# Side-chain replacements in a minibinder against a Nitrosomonas helix-turn-helix motif

The target is a helix-turn-helix motif from Nitrosomonas.

Target sequence: MEKITDSSGNIFTDLGFNPEQSAIYTLRAELMSNLRKTIRERKWTQEEAAKVLNIGQSRVSDLMRGKWEKFSLDMLITLAIRVGKRIGITVV

Starting binder sequence: MKIEELLKMSEKELGKYIVENEDEVKKNLEKLEKSEDIEYVEKLIKQFLKMLMKIYEKAKNSDDPRAKKIAEVAQELIMFLVEIYYEIKEKAQ

Co-folded model of the target and the binder:
């Protein structure tokens, strides 16, 4: 009988975070990655991104450098909406 | 220094090293995205994340400015590694 290993990809659970921490960290990581990708794909300068996001250029620099500790889930959702993304939540 | 060698350090040694060499560490981590051995790289990423999390948890509650800097850099590297991990997993699908 072959043993099937879970390949969910939730690295925070594998590291020992409890479920609520893992869910929050995962969402923040995904939103931040999506925002950074969006800014790169739209070829905005940091000044242009700052105007669209309605935040300072230093905050855009923090975002592009991956300083996740400076961005709460609430902030990342707000920024995602400002760049035209729709946010849906599925509760299972 | 290669990621495998960093994993042999004590937590105290690694905490000091990442503050002094953050850019070098990030460059070496980026090389992991190009590896053909996905399972090996995933294992390295998890091991490094585990060490960084221990460093972060010990340092984040300290009033010592040096410990605060260690916690700051550890957290930035944790997020950097998490993004690399997800990129590798996305490519493997």
């Amino acid at each position: 009988m072959e043993k099937i290993t879970d390949s969910s990809g939730n690295i925070f659970t594998d590291l020992g975070f409890n479920p609520e921490q893992s869910a929050i960290y995962t969402l923040r990581a995904e939103l931040m990655s999506n925002l950074r990708k969006t800014i790169r794909e739209r070829k905005w300068t940091q000044e242009e991104a700052a105007k669209v996001l309605n935040i300072g250029q230093s905050r855009v620099s923090d975002l592009m450098r991956g300083k996740w500790e400076k961005f709460s889930l609430d902030m990342l959702i707000t920024l995602a909406i400002r760049v035209g993304k729709r946010i849906g939540i599925t509760v299972v | 220094m290669k990621i495998e060698e960093l994993l042999k350090m004590s937590e105290k040694e690694l905490g000091k090293y990442i503050v002094e060499n953050e850019d070098e560490v990030k460059k070496n981590l980026e090389k992991l995205e190009k590896s053909e051995d996905i399972e090996y790289v995933e294992k390295l990423i998890k091991q490094f994340l585990k060490m960084l999390m221990k460093i972060y948890e010990k340092a984040k509650n300290s009033d010592d400015p040096r410990a605060k800097k260690i916690a700051e850099v550890a957290q930035e590297l944790i997020m950097f590694l998490v993004e690399i991990y997800y990129e590798i997993k996305e490519k493997a699908q």

All structures and binding outcomes described here come from computational prediction rather than measurement.

## Step 1: position 89

With glutamate in place of Lys89, in the binder's fourth helix, the design is a better predicted binder. Neither side chain holds a steady contact with the target, and the binder's Met79 loses its packing against target Ala29, so the contacts do not explain the gain. This design becomes the parent, the best so far and the basis for the next replacement.

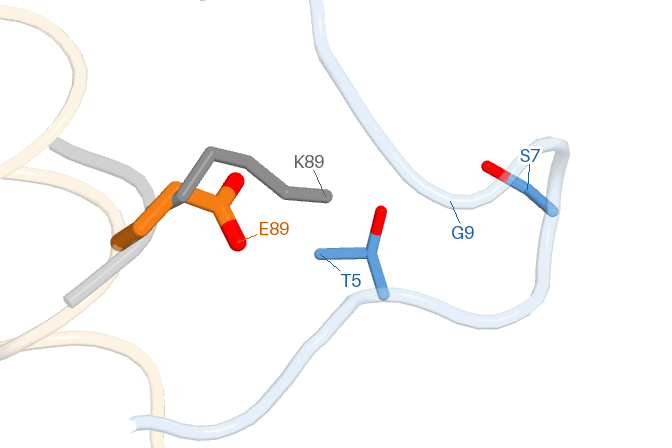
Glutamate (orange) in place of Lys89 (gray), with target residues Thr5, Ser7 and Gly9 in blue. Each close-up shows one of several predicted models, with close polar atoms joined by dashes; only those that persist from model to model count as bonds in the text.

## Step 2: position 76

Lysine in place of Glu76, also in the fourth helix, is expected to give a weaker binder. Both side chains lie against target Arg65, but only glutamate forms a salt bridge with it. Trading that attraction for a like charge probably outweighs a new contact between binder Lys50 and target Leu15. Glu76 stays.

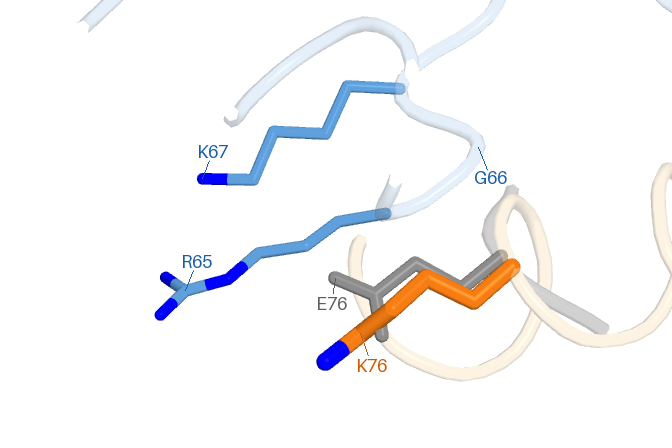
Lysine in place of Glu76, with target Arg65, Gly66 and Lys67.

## Step 3: positions 56 and 57

Glutamate in place of Tyr56 and tryptophan in place of Glu57, both in the third helix, make a far poorer predicted binder. In the parent, Tyr56 rests on target Trp68 and hydrogen-bonds to target Glu69, while Glu57 hydrogen-bonds to target Tyr25. The variant cannot be placed reliably on the target. Charge repulsion at 56 or bulk at 57 could be responsible, and both replacements are dropped.

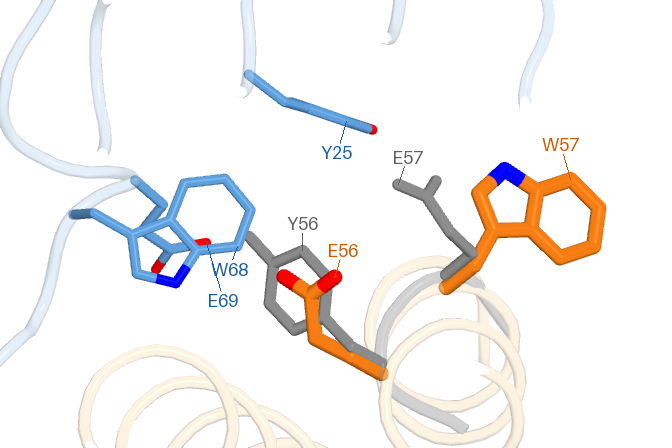
Glutamate in place of Tyr56 and tryptophan in place of Glu57, laid onto the parent's pose, with target Tyr25, Trp68 and Glu69.

## Step 4: positions 50 and 86

The binder is expected to be stronger with arginine in place of Lys50 and tryptophan in place of Tyr86. In the third helix, Arg50 settles against target Leu15, which lysine only grazed. In the fourth, the larger ring covers target Ala29 and Glu30, where tyrosine met Glu30 and Ser33. Binder Met79 also regains target Ala29, and binder Glu83 packs against target Ser33. Either replacement may supply the benefit, and both enter the parent.

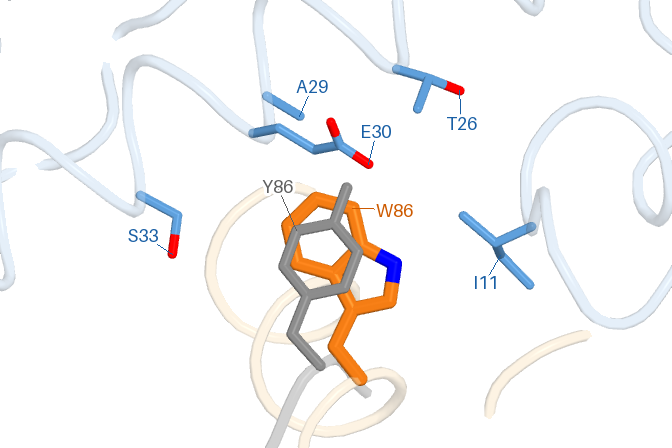
Tryptophan in place of Tyr86, with target Ile11, Thr26, Ala29, Glu30 and Ser33.

## Step 5: positions 53 and 75

Phenylalanine in place of Met53, together with serine in place of Gln75, yields a better predicted binder. From the third helix, methionine reached only target Phe17, whereas the ring meets target Phe12, Leu15, Phe17, Tyr25 and Trp68, a hydrophobic cluster well suited to an aromatic partner. In the fourth helix, serine gives up glutamine's packing on target Lys67, Trp68 and Glu69 but still hydrogen-bonds to the latter two. Both are carried forward, though this step cannot divide the credit.

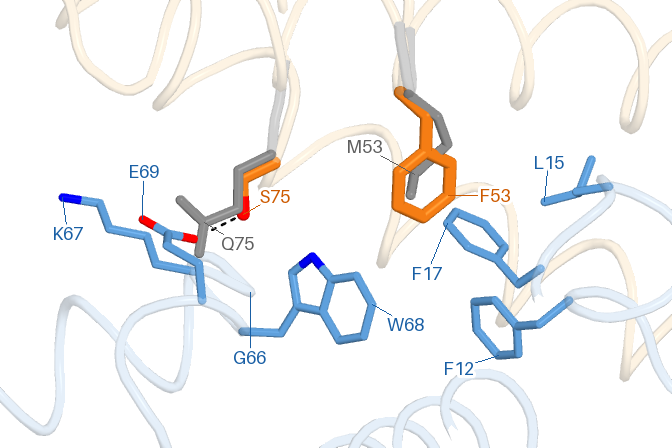
Phenylalanine in place of Met53 and serine in place of Gln75, with target Phe12, Leu15, Phe17, Trp68 and Glu69.

## Step 6: positions 39 and 85

A poorer predicted binder results from glutamine in place of Glu39 and arginine in place of Tyr85. Position 39, in the third helix, makes no lasting target contact either way, and Arg85 touches target Ile11 as tyrosine did. However, binder Lys46 loses target Ile11 and its salt bridge to target Asp14. The added positive charge may disturb this edge of the interface, though neither replacement is tested alone. The parent is unchanged.

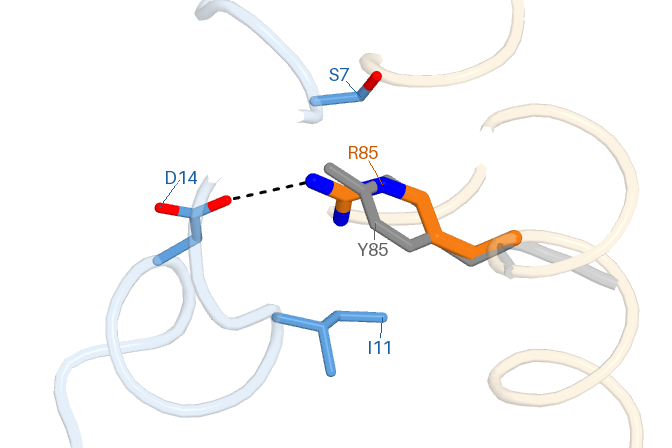
Arginine in place of Tyr85, with target Ser7, Ile11 and Asp14.

## Step 7: position 56

Arginine in place of Tyr56 leaves predicted binding about the same. Tyrosine lies against target Glu69, while arginine only brushes that residue and target Tyr25. The ring therefore seems dispensable, although the positive charge finds no salt bridge. The parent keeps Tyr56.

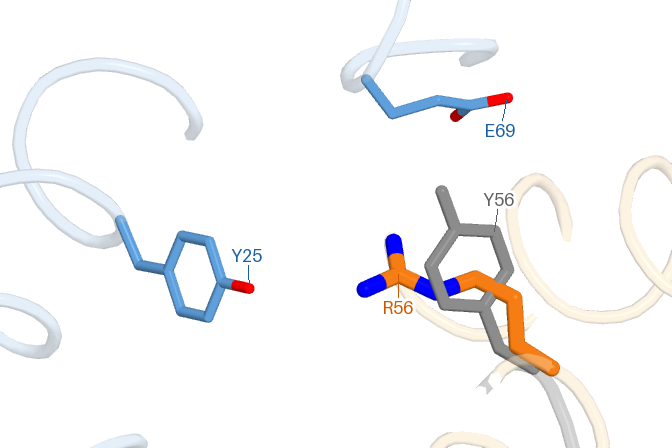
Arginine in place of Tyr56, with target Tyr25 and Glu69.

## Step 8: position 83

With arginine in place of Glu83, in the fourth helix, the binder is expected to be weaker. Glutamate packs against and hydrogen-bonds to target Ser33, and forms a salt bridge with target Arg36. Arginine keeps none of this, plausibly because the like charge of Arg36 turns it away. Glu83 is retained.

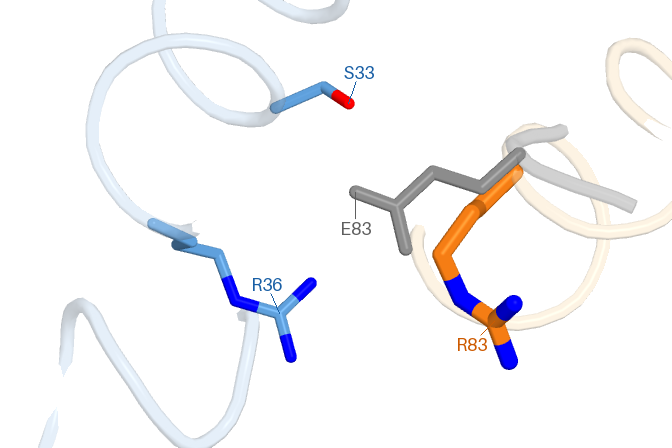
Arginine in place of Glu83, with target Ser33 and Arg36.

## Step 9: positions 53 and 76

Isoleucine in place of Phe53 and tryptophan in place of Glu76 produce a much poorer predicted binder. Of the target's hydrophobic cluster, the shorter, branched isoleucine touches only Phe17. Tryptophan rests on target Arg65 but loses glutamate's salt bridge to it and the contact with target Lys67. Binder Glu22 loses its bridge to Arg65 too. Both sites probably suffer, and neither replacement is kept.

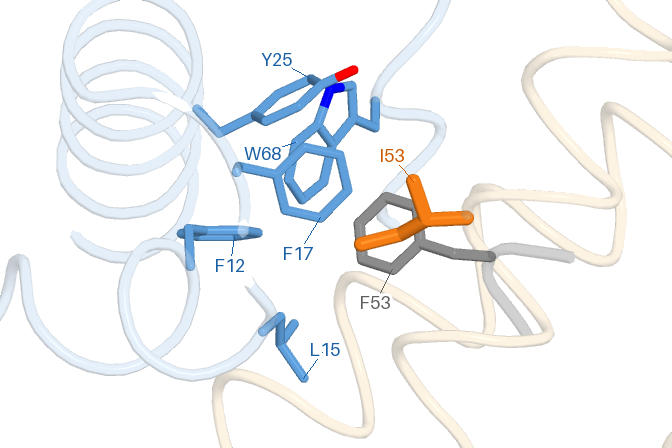
Isoleucine in place of Phe53, with target Phe12, Leu15, Phe17, Tyr25 and Trp68.

## Step 10: positions 83 and 86

Combining arginine in place of Glu83 with aspartate in place of Trp86 is expected to give a far weaker binder. No dependable arrangement of the complex emerges. Arg83 alone did less harm in step 8, which suggests that Asp86 adds to the damage: it removes the ring covering target Ala29 and Glu30 and could put a negative charge beside that glutamate. The parent stands.

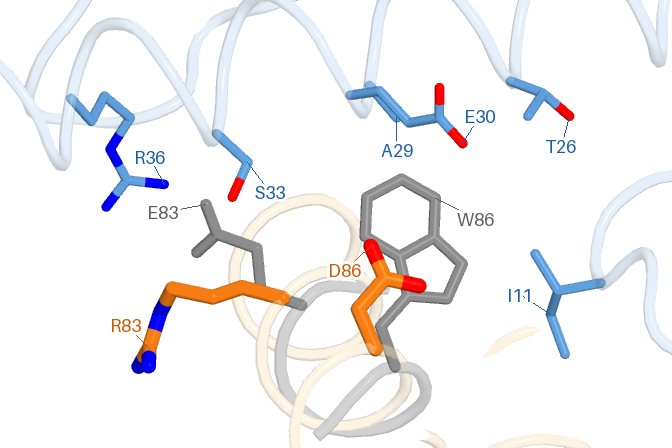
Arginine in place of Glu83 and aspartate in place of Trp86, with target Ala29, Glu30, Ser33 and Arg36.

## Step 11: positions 38 and 49

The design is a far poorer predicted binder with glutamine in place of Ile38 and phenylalanine in place of Leu49, both in the third helix. Position 38 has no steady target contact before or after. Phe49 adds target Phe12 to leucine's partners, Ile11 and Leu15, but binder Phe53 loses target Phe12 and Leu15, and binder Lys46 loses target Ile11. The ring may crowd its neighbors, though Gln38 could also unsettle the binder's fold. Both are discarded.

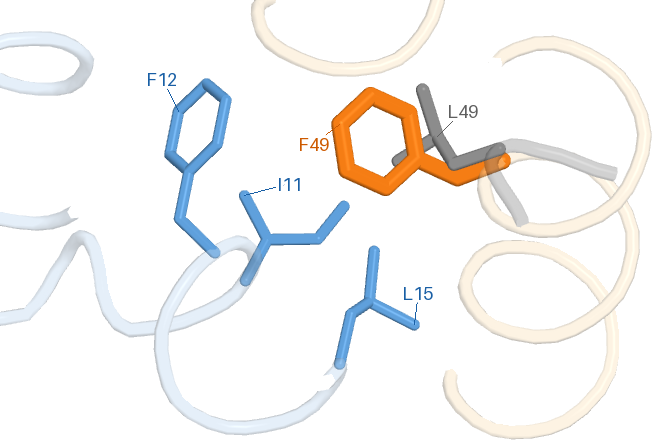
Phenylalanine in place of Leu49, with target Ile11, Phe12 and Leu15.

## Step 12: position 79

Phenylalanine in place of Met79, in the fourth helix, makes a better predicted binder. The ring keeps methionine's contacts with target Ala29, Met32, Ser33 and Gly66 and extends to target Arg36 and Trp68. Filling this space more completely appears to outweigh losses elsewhere: binder Glu22's salt bridge and Glu76's packing with target Arg65, and binder Tyr56's contact with target Glu69. Phe79 joins the parent.

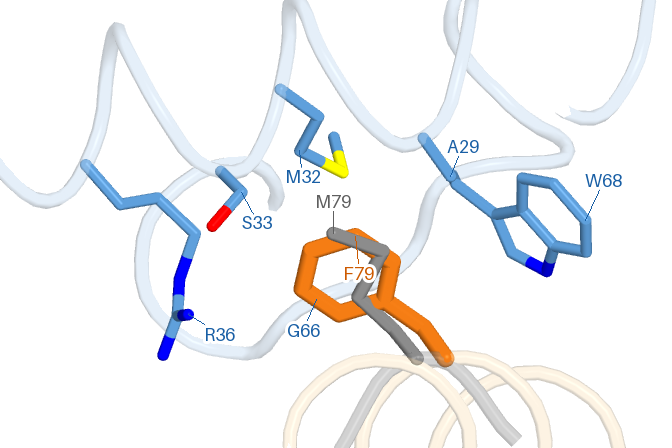
Phenylalanine in place of Met79, with target Ala29, Met32, Ser33, Arg36, Gly66 and Trp68.

## Step 13: position 75

Restoring glutamine in place of Ser75 is expected to make the binder weaker. Glutamine still hydrogen-bonds to target Trp68 and Glu69 and packs more widely, reaching target Lys67, and binder Tyr56 and Glu76 gain contacts too. Yet binder Phe53 loses target Tyr25, and binder Phe79 loses target Trp68. Serine's small size may let both rings seat properly, and it stays.

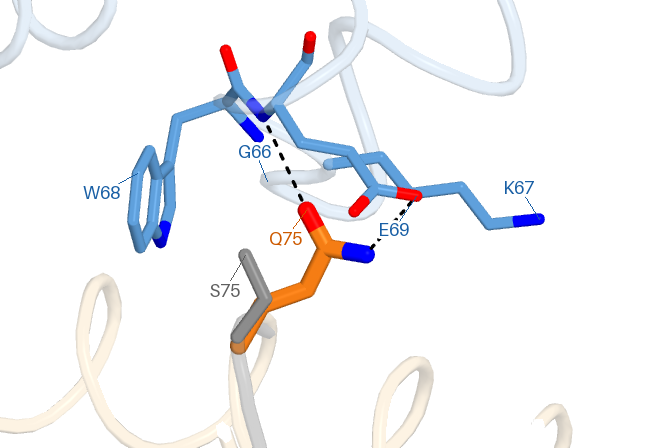
Glutamine in place of Ser75, with target Gly66, Lys67, Trp68 and Glu69.

## Step 14: position 53

Returning to methionine in place of Phe53 gives a poorer predicted binder. The flexible side chain holds on to target Phe17 but lets go of target Phe12, Leu15 and Tyr25. This single replacement indicates that the ring contributes in its own right, so Phe53 remains.

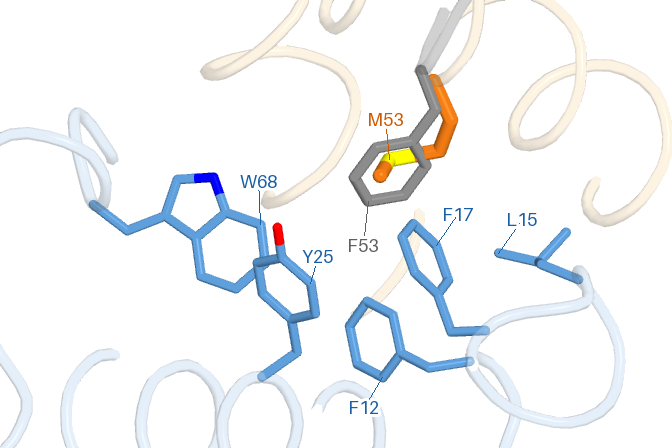
Methionine in place of Phe53, with target Phe12, Leu15, Phe17, Tyr25 and Trp68.

## Step 15: position 53

With glutamine in place of Phe53, a weaker binder is expected. Again only target Phe17 stays in contact, and peripheral contacts shift, bringing binder Lys26 near the like charge of target Arg65. Since hydrophobic methionine also falls short, the lost shape and reach probably matter more than the amide's polarity. The parent keeps its phenylalanine.

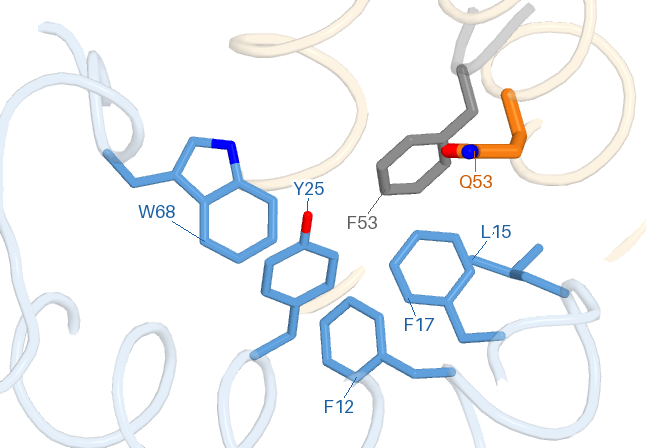
Glutamine in place of Phe53, with target Phe12, Leu15, Phe17, Tyr25 and Trp68.

## Step 16: position 72

Aspartate in place of Glu72 is neither a better nor a poorer predicted binder. The shorter acid preserves the packing and salt bridge with Lys67, on a target loop. It sits close to the like charge of target Glu69, perhaps offsetting the contacts that binder Glu22 and Glu76 regain with target Arg65. Glu72 is left in the parent.

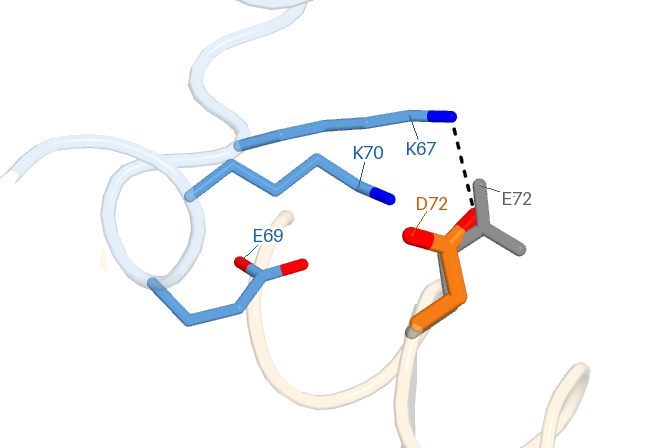
Aspartate in place of Glu72, with target Lys67, Glu69 and Lys70.

## Step 17: position 79

Asparagine in place of Phe79 is expected to leave a much weaker binder. Of the ring's target partners, the small polar side chain retains only Gly66, and binder Phe53 also loses target Tyr25. The order phenylalanine, methionine, asparagine suggests that this site rewards nonpolar bulk. Phe79 is kept.

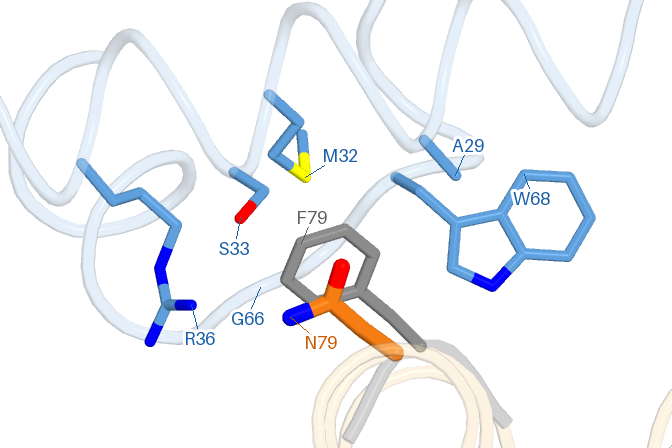
Asparagine in place of Phe79, with target Ala29, Met32, Ser33, Arg36, Gly66 and Trp68.

## Step 18: positions 49 and 75

Phenylalanine in place of Leu49, paired with glutamate in place of Ser75, makes a far poorer predicted binder. Phe49 spreads onto target Phe12 and Phe17, while binder Lys46 and Phe53 lose the same contacts as in step 11, again suggesting crowding. Glu75 loses serine's hydrogen bonding to target Trp68 and brings a negative charge beside target Glu69, though it bonds to that residue's backbone. Either could account for the decline, and neither is adopted.

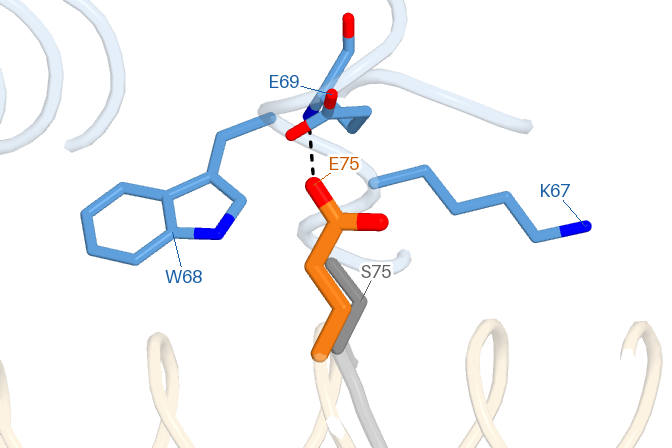
Glutamate in place of Ser75, with target Lys67, Trp68 and Glu69.

## The final design and what the target favors

The best design is the parent from step 12, which carries Arg50, Phe53, Ser75, Phe79, Trp86 and Glu89. It is a far better predicted binder than the starting sequence, and its interface is modelled with confidence.

Final binder sequence: MKIEELLKMSEKELGKYIVENEDEVKKNLEKLEKSEDIEYVEKLIKQFLRMLFKIYEKAKNSDDPRAKKIAEVASELIFFLVEIYWEIEEKAQ

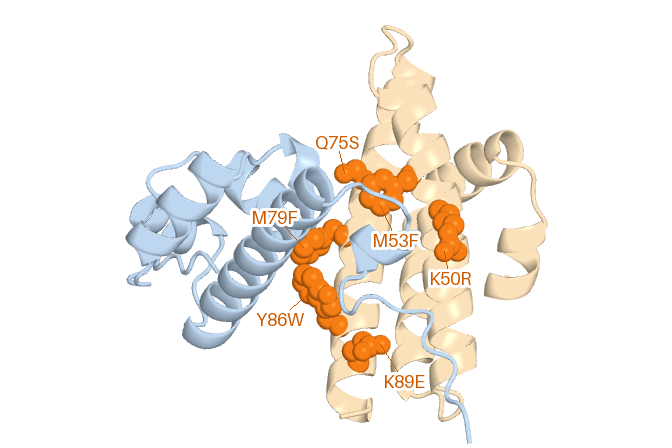
The final complex, with the target in pale blue, the binder in pale orange and the side chains that differ from the start as orange spheres.

The predictions favor an interface carried by the binder's third and fourth helices and anchored by aromatic rings. Phenylalanine at 53 covers target Phe12, Leu15, Phe17 and Tyr25, while phenylalanine at 79 fills the space among target Ala29, Met32, Ser33, Arg36, Gly66 and Trp68. Tryptophan at 86 and arginine at 50, which finally hydrogen-bonds to the backbone of target Asp14, are supported as a pair. Position 75 favors a small hydrogen-bonding serine beside target Trp68 and Glu69.

Around this core, the predictions favor complementary charges: binder Glu83 for target Arg36, binder Glu76 for target Arg65 or Lys67, and either acid at 72 for target Lys67. Binder Lys46 likewise pairs with target Asp14. They disfavor positive charge at 76 or 83, smaller or nonaromatic side chains at 53 or 79, and longer ones at 75. Leucine looks safer than phenylalanine at 49, although that ring is only tested alongside other replacements: extra contacts seem to be of little use when they displace a neighbor's.